The target is a ferredoxin from Actinomycetes: MSLGIEISEKCSGHGRCYVLEPGLFEPDDEGYAVALRTAVTGEADCASARRAATACPEGAILLTEVG

The starting binder is an antibody Fv, numbered sequentially along each chain: VH: EVQLVESGGGLVKPGGSLRLSCAASGFTFSKYWMSWVRQTPEKRLEWVATISPGGGETYFPDSVQGRFTISRDNAKNSLYLQMNSLRAEDTAVYYCARNFRGGLDRVIRSWGQGTTVTVSS VL: DIVMTQTPLSLSVTPGQPASISCKSSQSVVDEYGLNKLNWYLQKPGQSPQLLIYLALVRASGVPDRFSGSGSGTDFTLKISRVEAEDVGVYYCLQNLEYPLTFGGGTKVEIK

Folding the sequences together gives this model.
Amino acid sequence: MSLGIEISEKCSGHGRCYVLEPGLFEPDDEGYAVALRTAVTGEADCASARRAATACPEGAILLTEVG
Amino acid sequence: EVQLVESGGGLVKPGGSLRLSCAASGFTFSKYWMSWVRQTPEKRLEWVATISPGGGETYFPDSVQGRFTISRDNAKNSLYLQMNSLRAEDTAVYYCARNFRGGLDRVIRSWGQGTTVTVSS
Amino acid sequence: DIVMTQTPLSLSVTPGQPASISCKSSQSVVDEYGLNKLNWYLQKPGQSPQLLIYLALVRASGVPDRFSGSGSGTDFTLKISRVEAEDVGVYYCLQNLEYPLTFGGGTKVEIK
């Protein structure tokens, strides 16, 4: 199971995703979220990506199932 | 690189007025919340004012409310603090500051070098 | 107004040793998203303050990983795992949950 991760232009920089999931997300110089990887594999990392996407107030974290 | 350069500080008598300016460069000034923060001679930091990117929202603590006005000119990349009815307690180094954008817009990110205001008889 | 109380007022640290600074707020600084609106700043001698930590635990860009923040609600800690000479200065916490934004009184860190 693999998920692709994108952060859309809807991101307003609340910081929730990188506080919740610091292994997958970090802030840029302006406090906006940046994904540390463009894809994750395995159940634990995919669960973490889904938690971050659900927690984002703007729905800015986009997950795409891969293959 | 972000640069914030304050000016307009000086010596003024109680009851007087000063206008501080901050010249901003290295970022799109009109997109950022901006703040003034002062540091007293005792080295305490006090937040003084915040203004929205468009200039339509302003916030002040009670200690300066009604005496200080914050404004900006986005065409000139400039931030201002008009200080009226100055008191000895307003003596401080005044810093211009840029906040983060977006949901962190109350986080003070970048600070200028400061300009000194002394209110003394 | 939310009152921010820092302890200790000062500390002297042997180089290479850890340091820990406490910041307590008079009321919770947690926002509607469960995020702690607590920031840490360092003012080195002769310089303006610089942001170290925001959201209680997120290091600002360029801040060494020997700095870490922790805590929640009303009780917060800044730790320096191995103090270096360049870490000398005054450390301030700031709450930005609500206006007026309020700073702690500062903690002076010195090398002995």

The target site comprises loop residues S12 to G15, D29, E30 and P57, helix residues R16, Y18 and V19, and strand residues P27, G31 and Y32. Every structure and outcome here is computed, not measured.

The first running best is the starting design, where heavy-chain R98 forms a salt bridge with target E30, heavy-chain G103 hydrogen-bonds backbone to backbone with target S12, and light-chain V58 rests on target Y18 and P27. Do heavy-chain R98->Y and G103->D with light-chain V58->R strengthen predicted binding? No, it weakens. The variant cannot be placed reliably, so no single change can be blamed.

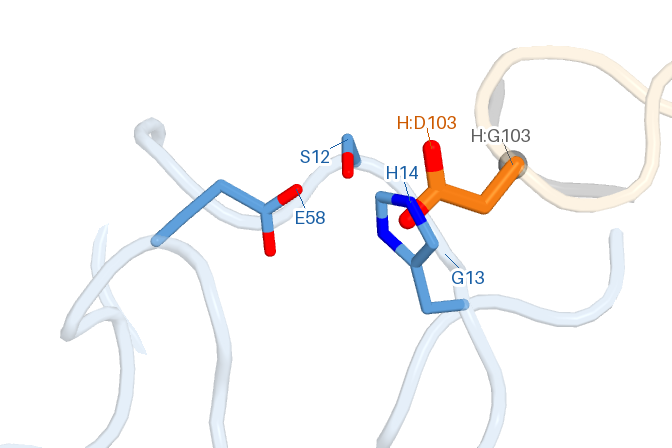
Heavy-chain G103->D, overlaid on the earlier pose near target S12, G13, H14 and E58, with the old side chain gray, the new orange and the target blue. Only one of the repeated predictions is pictured each time, with dashes for its possible hydrogen bonds; the text goes by what most predictions agree on, which may be fewer bonds.

In CDR-L1, light-chain Y33 lies against target H14 and P57 and makes a backbone hydrogen bond with R16, while light-chain L35 covers target R16 and V19. Does the Y33->T, L35->Y variant retain less predicted affinity? Yes, and its pose is uncertain. Threonine may be too short to replace the ring.

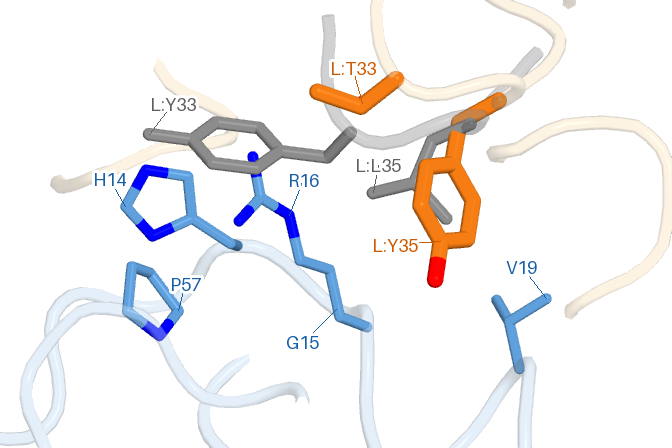
Light-chain Y33->T and L35->Y beside target H14, R16, V19 and P57.

Heavy-chain L104 sits against target G31, and light-chain L55 against target G15 and V19. Would L104->V with L55->G be expected to bind better or worse? Worse, with no dependable pose. Both changes shorten nonpolar side chains, possibly leaving gaps.

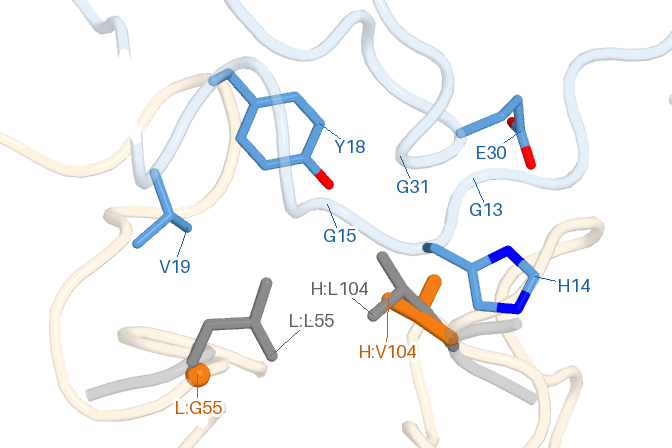
Heavy-chain L104->V and light-chain L55->G near target G15, V19 and G31.

Light-chain Y54, in the framework, leans on target Y18. Does changing it, Y54->H, and the E30 partner, heavy-chain R98->F, leave modelled binding better or worse? Worse. The pose is unresolved, though a lost charge pair or smaller ring could contribute.

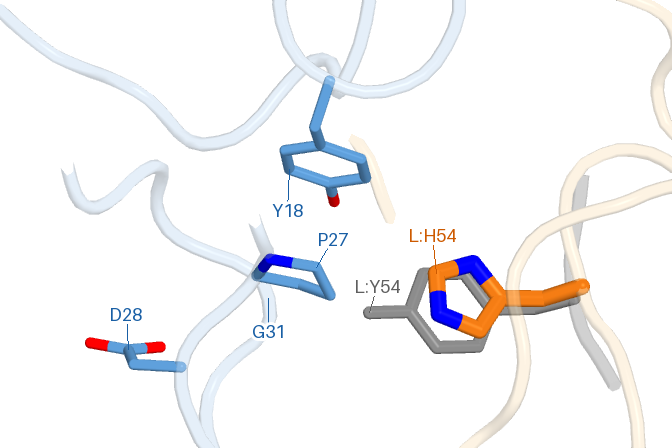
Light-chain Y54->H near target Y18 and P27.

Neither heavy-chain G56 nor light-chain G34 touches the target consistently. Suppose you might order G56->D with G34->D: is binding predicted to improve or drop? It improves, and both changes enter the running best. Heavy-chain D56 makes no lasting contact, but light-chain D34 grazes target R16, suggesting a favorable attraction between opposite charges.

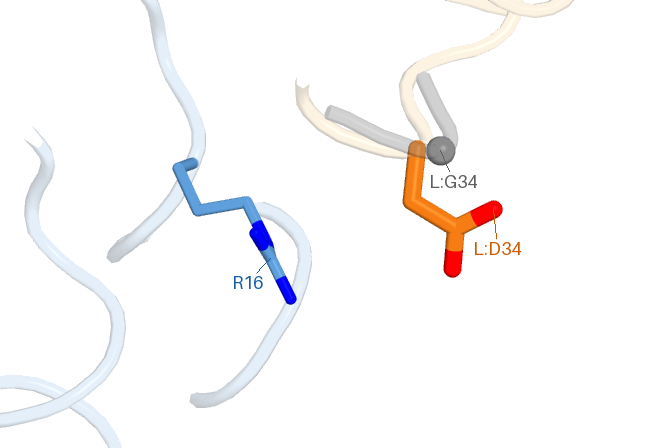
Light-chain G34->D beside target R16.

Heavy-chain F100 rests on target E30, and light-chain L35 now covers target G15, R16 and V19. Do F100->M and L35->R bring stronger predicted binding than the running best? No, it is far weaker, and no clear pose emerges. An arginine beside target R16 may be repelled.

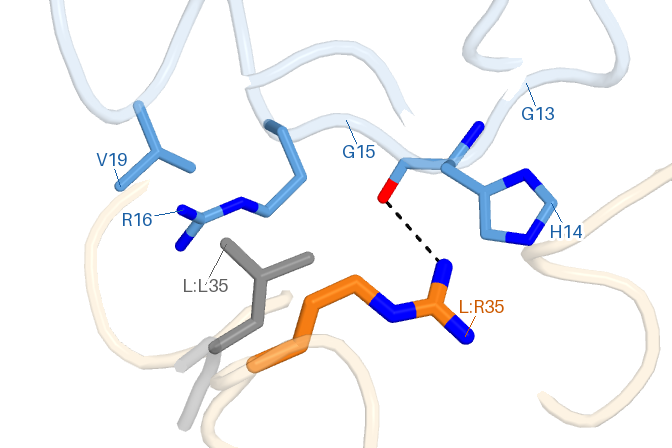
Light-chain L35->R near target G15, R16 and V19.

Does predicted affinity fall with heavy-chain L104->Y and light-chain L55->Y, replacing the leucines on target G31, G15 and V19? Yes, sharply. The variant finds no settled position; perhaps rings fit poorly so close to the target backbone.

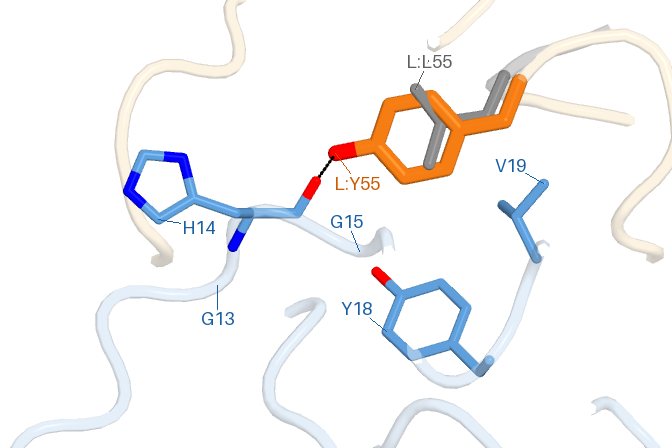
Light-chain L55->Y near target G15, Y18 and V19.

Heavy-chain Y32, in CDR-H1, touches and hydrogen-bonds to target E30. Would Y32->K be expected to bind better or worse when paired with light-chain Y54->L, at the target Y18 contact? Worse, with an unreliable pose. Lysine complements glutamate in charge, but that may not compensate for losing two aromatic rings.

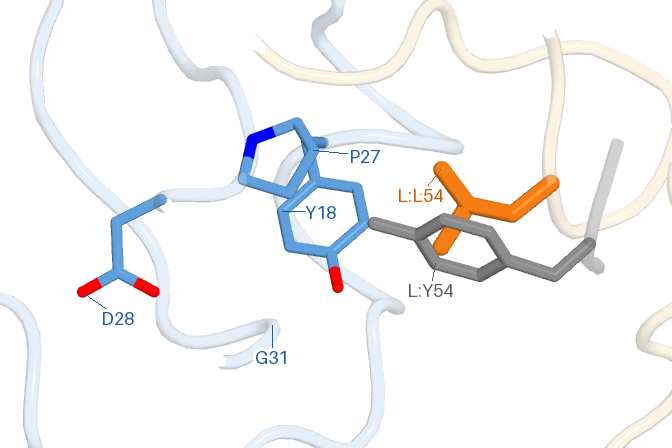
Light-chain Y54->L near target Y18 and P27.

Heavy-chain L104 meets target G31, light-chain Y33 meets target H14, R16 and P57, and light-chain L57 meets target V19. Do L104->M, Y33->F and L57->Y leave modelled binding better or worse? Worse. Without a trustworthy pose, the contacts cannot say why.

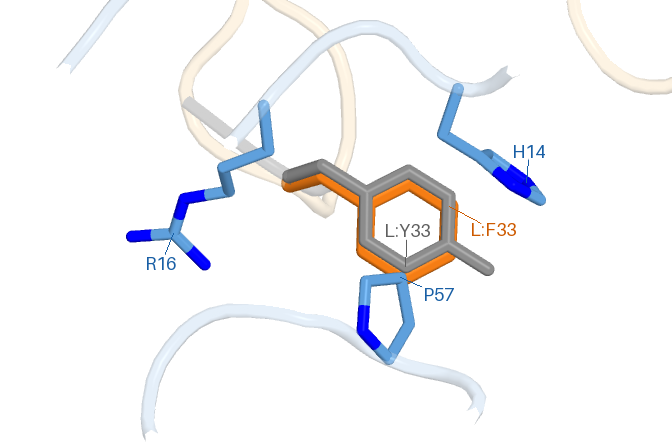
Light-chain Y33->F among target H14, R16 and P57.

Light-chain Y33->L and L35->Y alter the pair spanning target H14 to R16, V19 and P57. If you are considering an order, is binding predicted to improve or drop? It drops steeply, and the placement is doubtful. As in the second step, moving the ring from position 33 to 35 may spoil the fit.

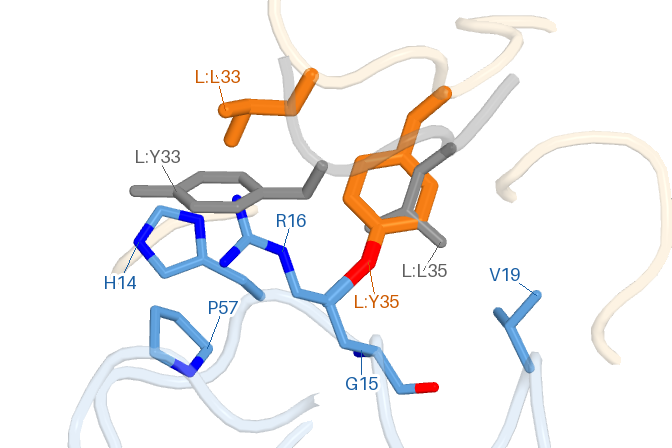
Light-chain Y33->L and L35->Y beside target H14, R16, V19 and P57.

Do light-chain Y33->D and Y54->W, replacing the tyrosines on target H14, P57 and Y18, strengthen predicted binding? No, it weakens, with no firm pose. Aspartate could attract target R16 but offers little surface for packing.

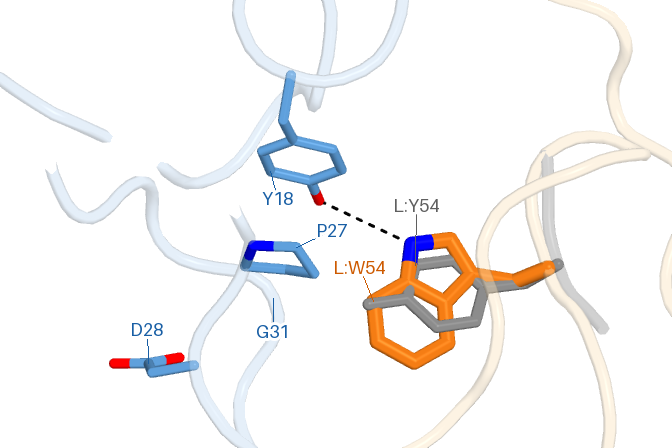
Light-chain Y54->W near target Y18 and P27.

Light-chain S61 hydrogen-bonds to target D29. Does S61->D retain less predicted affinity when joined by heavy-chain L104->V and light-chain L55->F, at the contacts with target G31, G15 and V19? Yes. The pose is unclear, but aspartate facing target D29 is one plausible penalty.

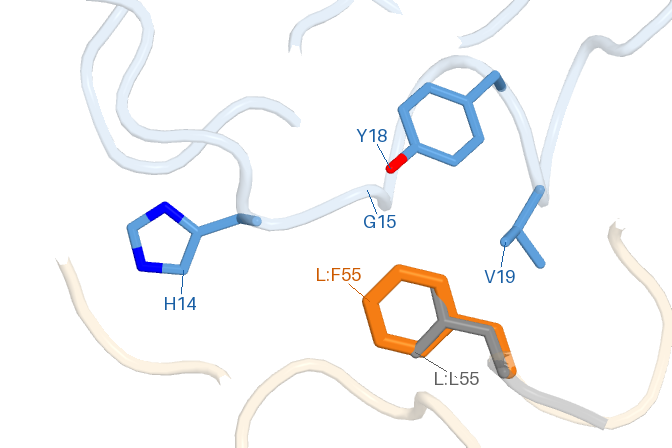
Light-chain L55->F near target G15, Y18 and V19.

Heavy-chain R109 only brushes target D29, while light-chain Y54 lies on target Y18. Would R109->K with Y54->N be expected to bind better or worse? Worse. Heavy-chain K109 hydrogen-bonds to the target D29 backbone, and other contacts appear, but light-chain N54 has no regular partner and light-chain L57 leaves target V19. The lost helix packing may outweigh the gains.

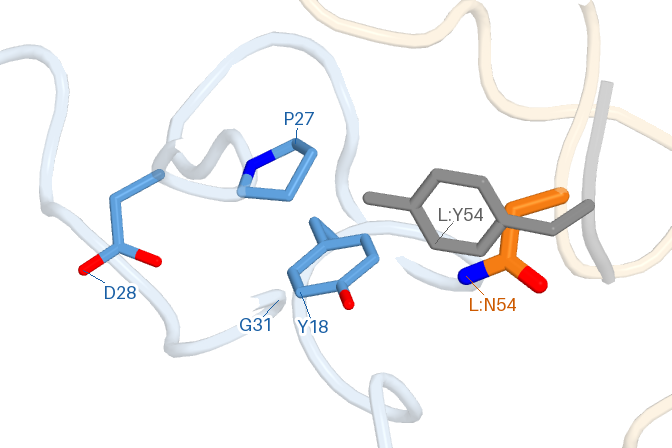
Light-chain Y54->N near target Y18 and P27.

In CDR-H3, heavy-chain F100 lies on target E30 and G103 bonds to the target S12 backbone. Do F100->Y and G103->S leave modelled binding better or worse? Better, and both join the running best. Heavy-chain Y100 stays on E30, while S103 keeps the backbone bond, adds hydrogen bonds to target S12 and H14, and presses against H14. Heavy-chain R109 takes over the E30 salt bridge from R98 and bonds to the target D29 backbone. A small hydroxyl seems to suit this polar loop, though neither change is tested alone.

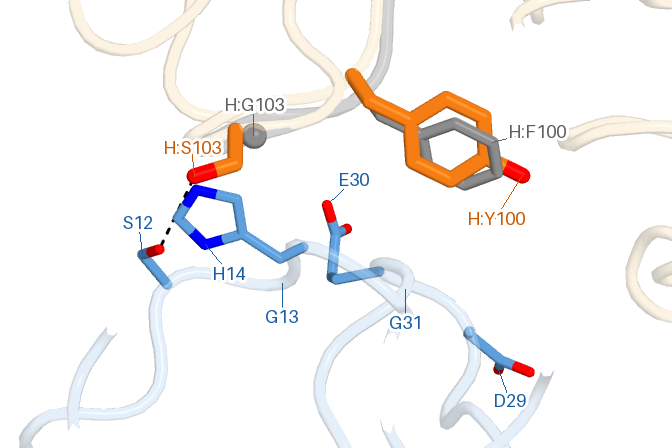
Heavy-chain F100->Y and G103->S near target S12, H14 and E30.

Heavy-chain Y32 still touches and hydrogen-bonds to target E30, and light-chain D34 now forms a salt bridge with target R16. Before ordering Y32->R with D34->T, should you expect binding to improve or drop? The prediction is a drop. Heavy-chain R32 pairs with E30, but light-chain T34 scarcely reaches R16. The new salt bridge apparently does not repay the lost bridge and ring.

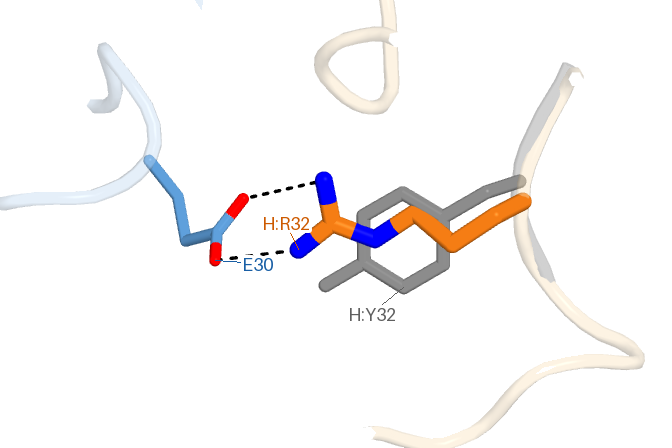
Heavy-chain Y32->R beside target E30.

Heavy-chain K31 has no consistent contact, heavy-chain R101 skims target E30 and Y32, and light-chain L35 covers target R16 and V19. Do K31->D, R101->K and L35->S strengthen predicted binding? Yes, and all three enter the running best. Light-chain S35 hydrogen-bonds to target R16, light-chain D34 gains a backbone hydrogen bond with it, and light-chain L55 loses target G15. Heavy-chain D31 stays clear and K101 remains marginal, so the bonds to R16 are the likeliest, though unisolated, explanation.

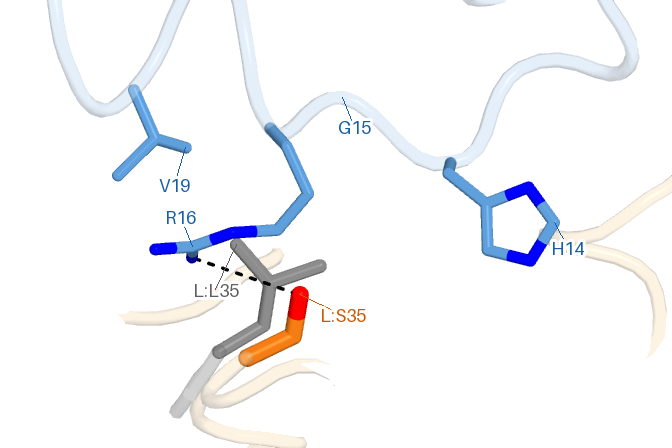
Light-chain L35->S near target R16 and V19.

Heavy-chain Y32 and Y100 both rest on target E30, with Y32 also hydrogen-bonded. Does the Y32->T, Y100->L variant retain less predicted affinity? Yes. Heavy-chain L100 keeps contact, but T32 does not. Heavy-chain R109 loses both its bonds as R98 regains E30, suggesting that the rings help organize this patch.

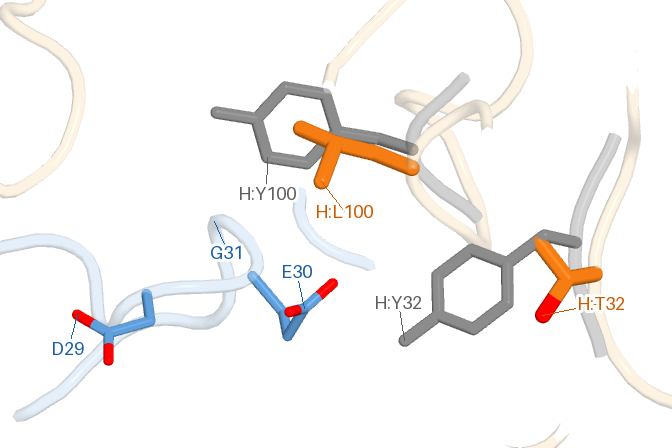
Heavy-chain Y32->T and Y100->L near target D29, E30 and G31.

Light-chain S35 bonds to target R16, light-chain Y54 lightly touches target Y18, P27 and G31, and light-chain L55 rests on target V19. Would S35->A, Y54->F and L55->F be expected to bind better or worse? Far worse. Light-chain F54 lies on target Y18 and P27, and light-chain F55 spreads over target H14, G15, Y18 and V19, but light-chain A35 cannot make the serine's hydrogen bond. Extra packing may not offset that loss, or the larger ring may strain the fit.

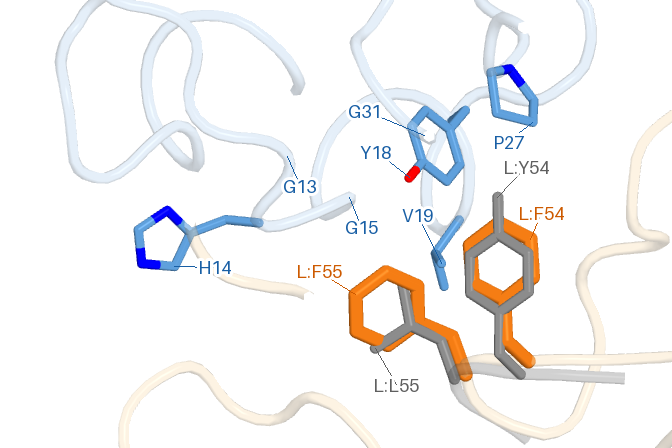
Light-chain Y54->F and L55->F near target G15, Y18, V19 and P27.

The overall best carries heavy-chain K31->D, G56->D, F100->Y, R101->K and G103->S, plus light-chain G34->D and L35->S. It is predicted to bind far better than the start, with moderate confidence in the interface.

Its sequence is: VH: EVQLVESGGGLVKPGGSLRLSCAASGFTFSDYWMSWVRQTPEKRLEWVATISPGGDETYFPDSVQGRFTISRDNAKNSLYLQMNSLRAEDTAVYYCARNYKGSLDRVIRSWGQGTTVTVSS VL: DIVMTQTPLSLSVTPGQPASISCKSSQSVVDEYDSNKLNWYLQKPGQSPQLLIYLALVRASGVPDRFSGSGSGTDFTLKISRVEAEDVGVYYCLQNLEYPLTFGGGTKVEIK

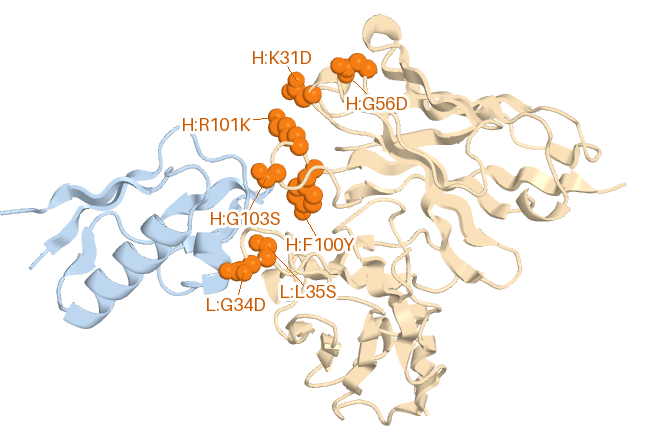
The final complex, with the target pale blue, the binder pale orange and the changed side chains as orange spheres.

For this target, the predictions favor tyrosines at heavy-chain 32 and 100 around target E30, with heavy-chain R109 supplying the opposite charge. They favor small polar side chains elsewhere: heavy-chain S103 at target S12 and H14, light-chain D34 and S35 at target R16, and light-chain S61 at target D29. Packing comes from light-chain Y33 on target H14 and P57, heavy-chain L104 on target G31, light-chain L55 and L57 on target V19, and light-chain V58 on target Y18 and P27.

The predictions argue against bulky replacements at light-chain 35 and 55, like charges facing target R16 or D29, and replacing light-chain Y33, light-chain Y54 or heavy-chain L104. Because every step combines changes, these preferences are inferences about individual positions.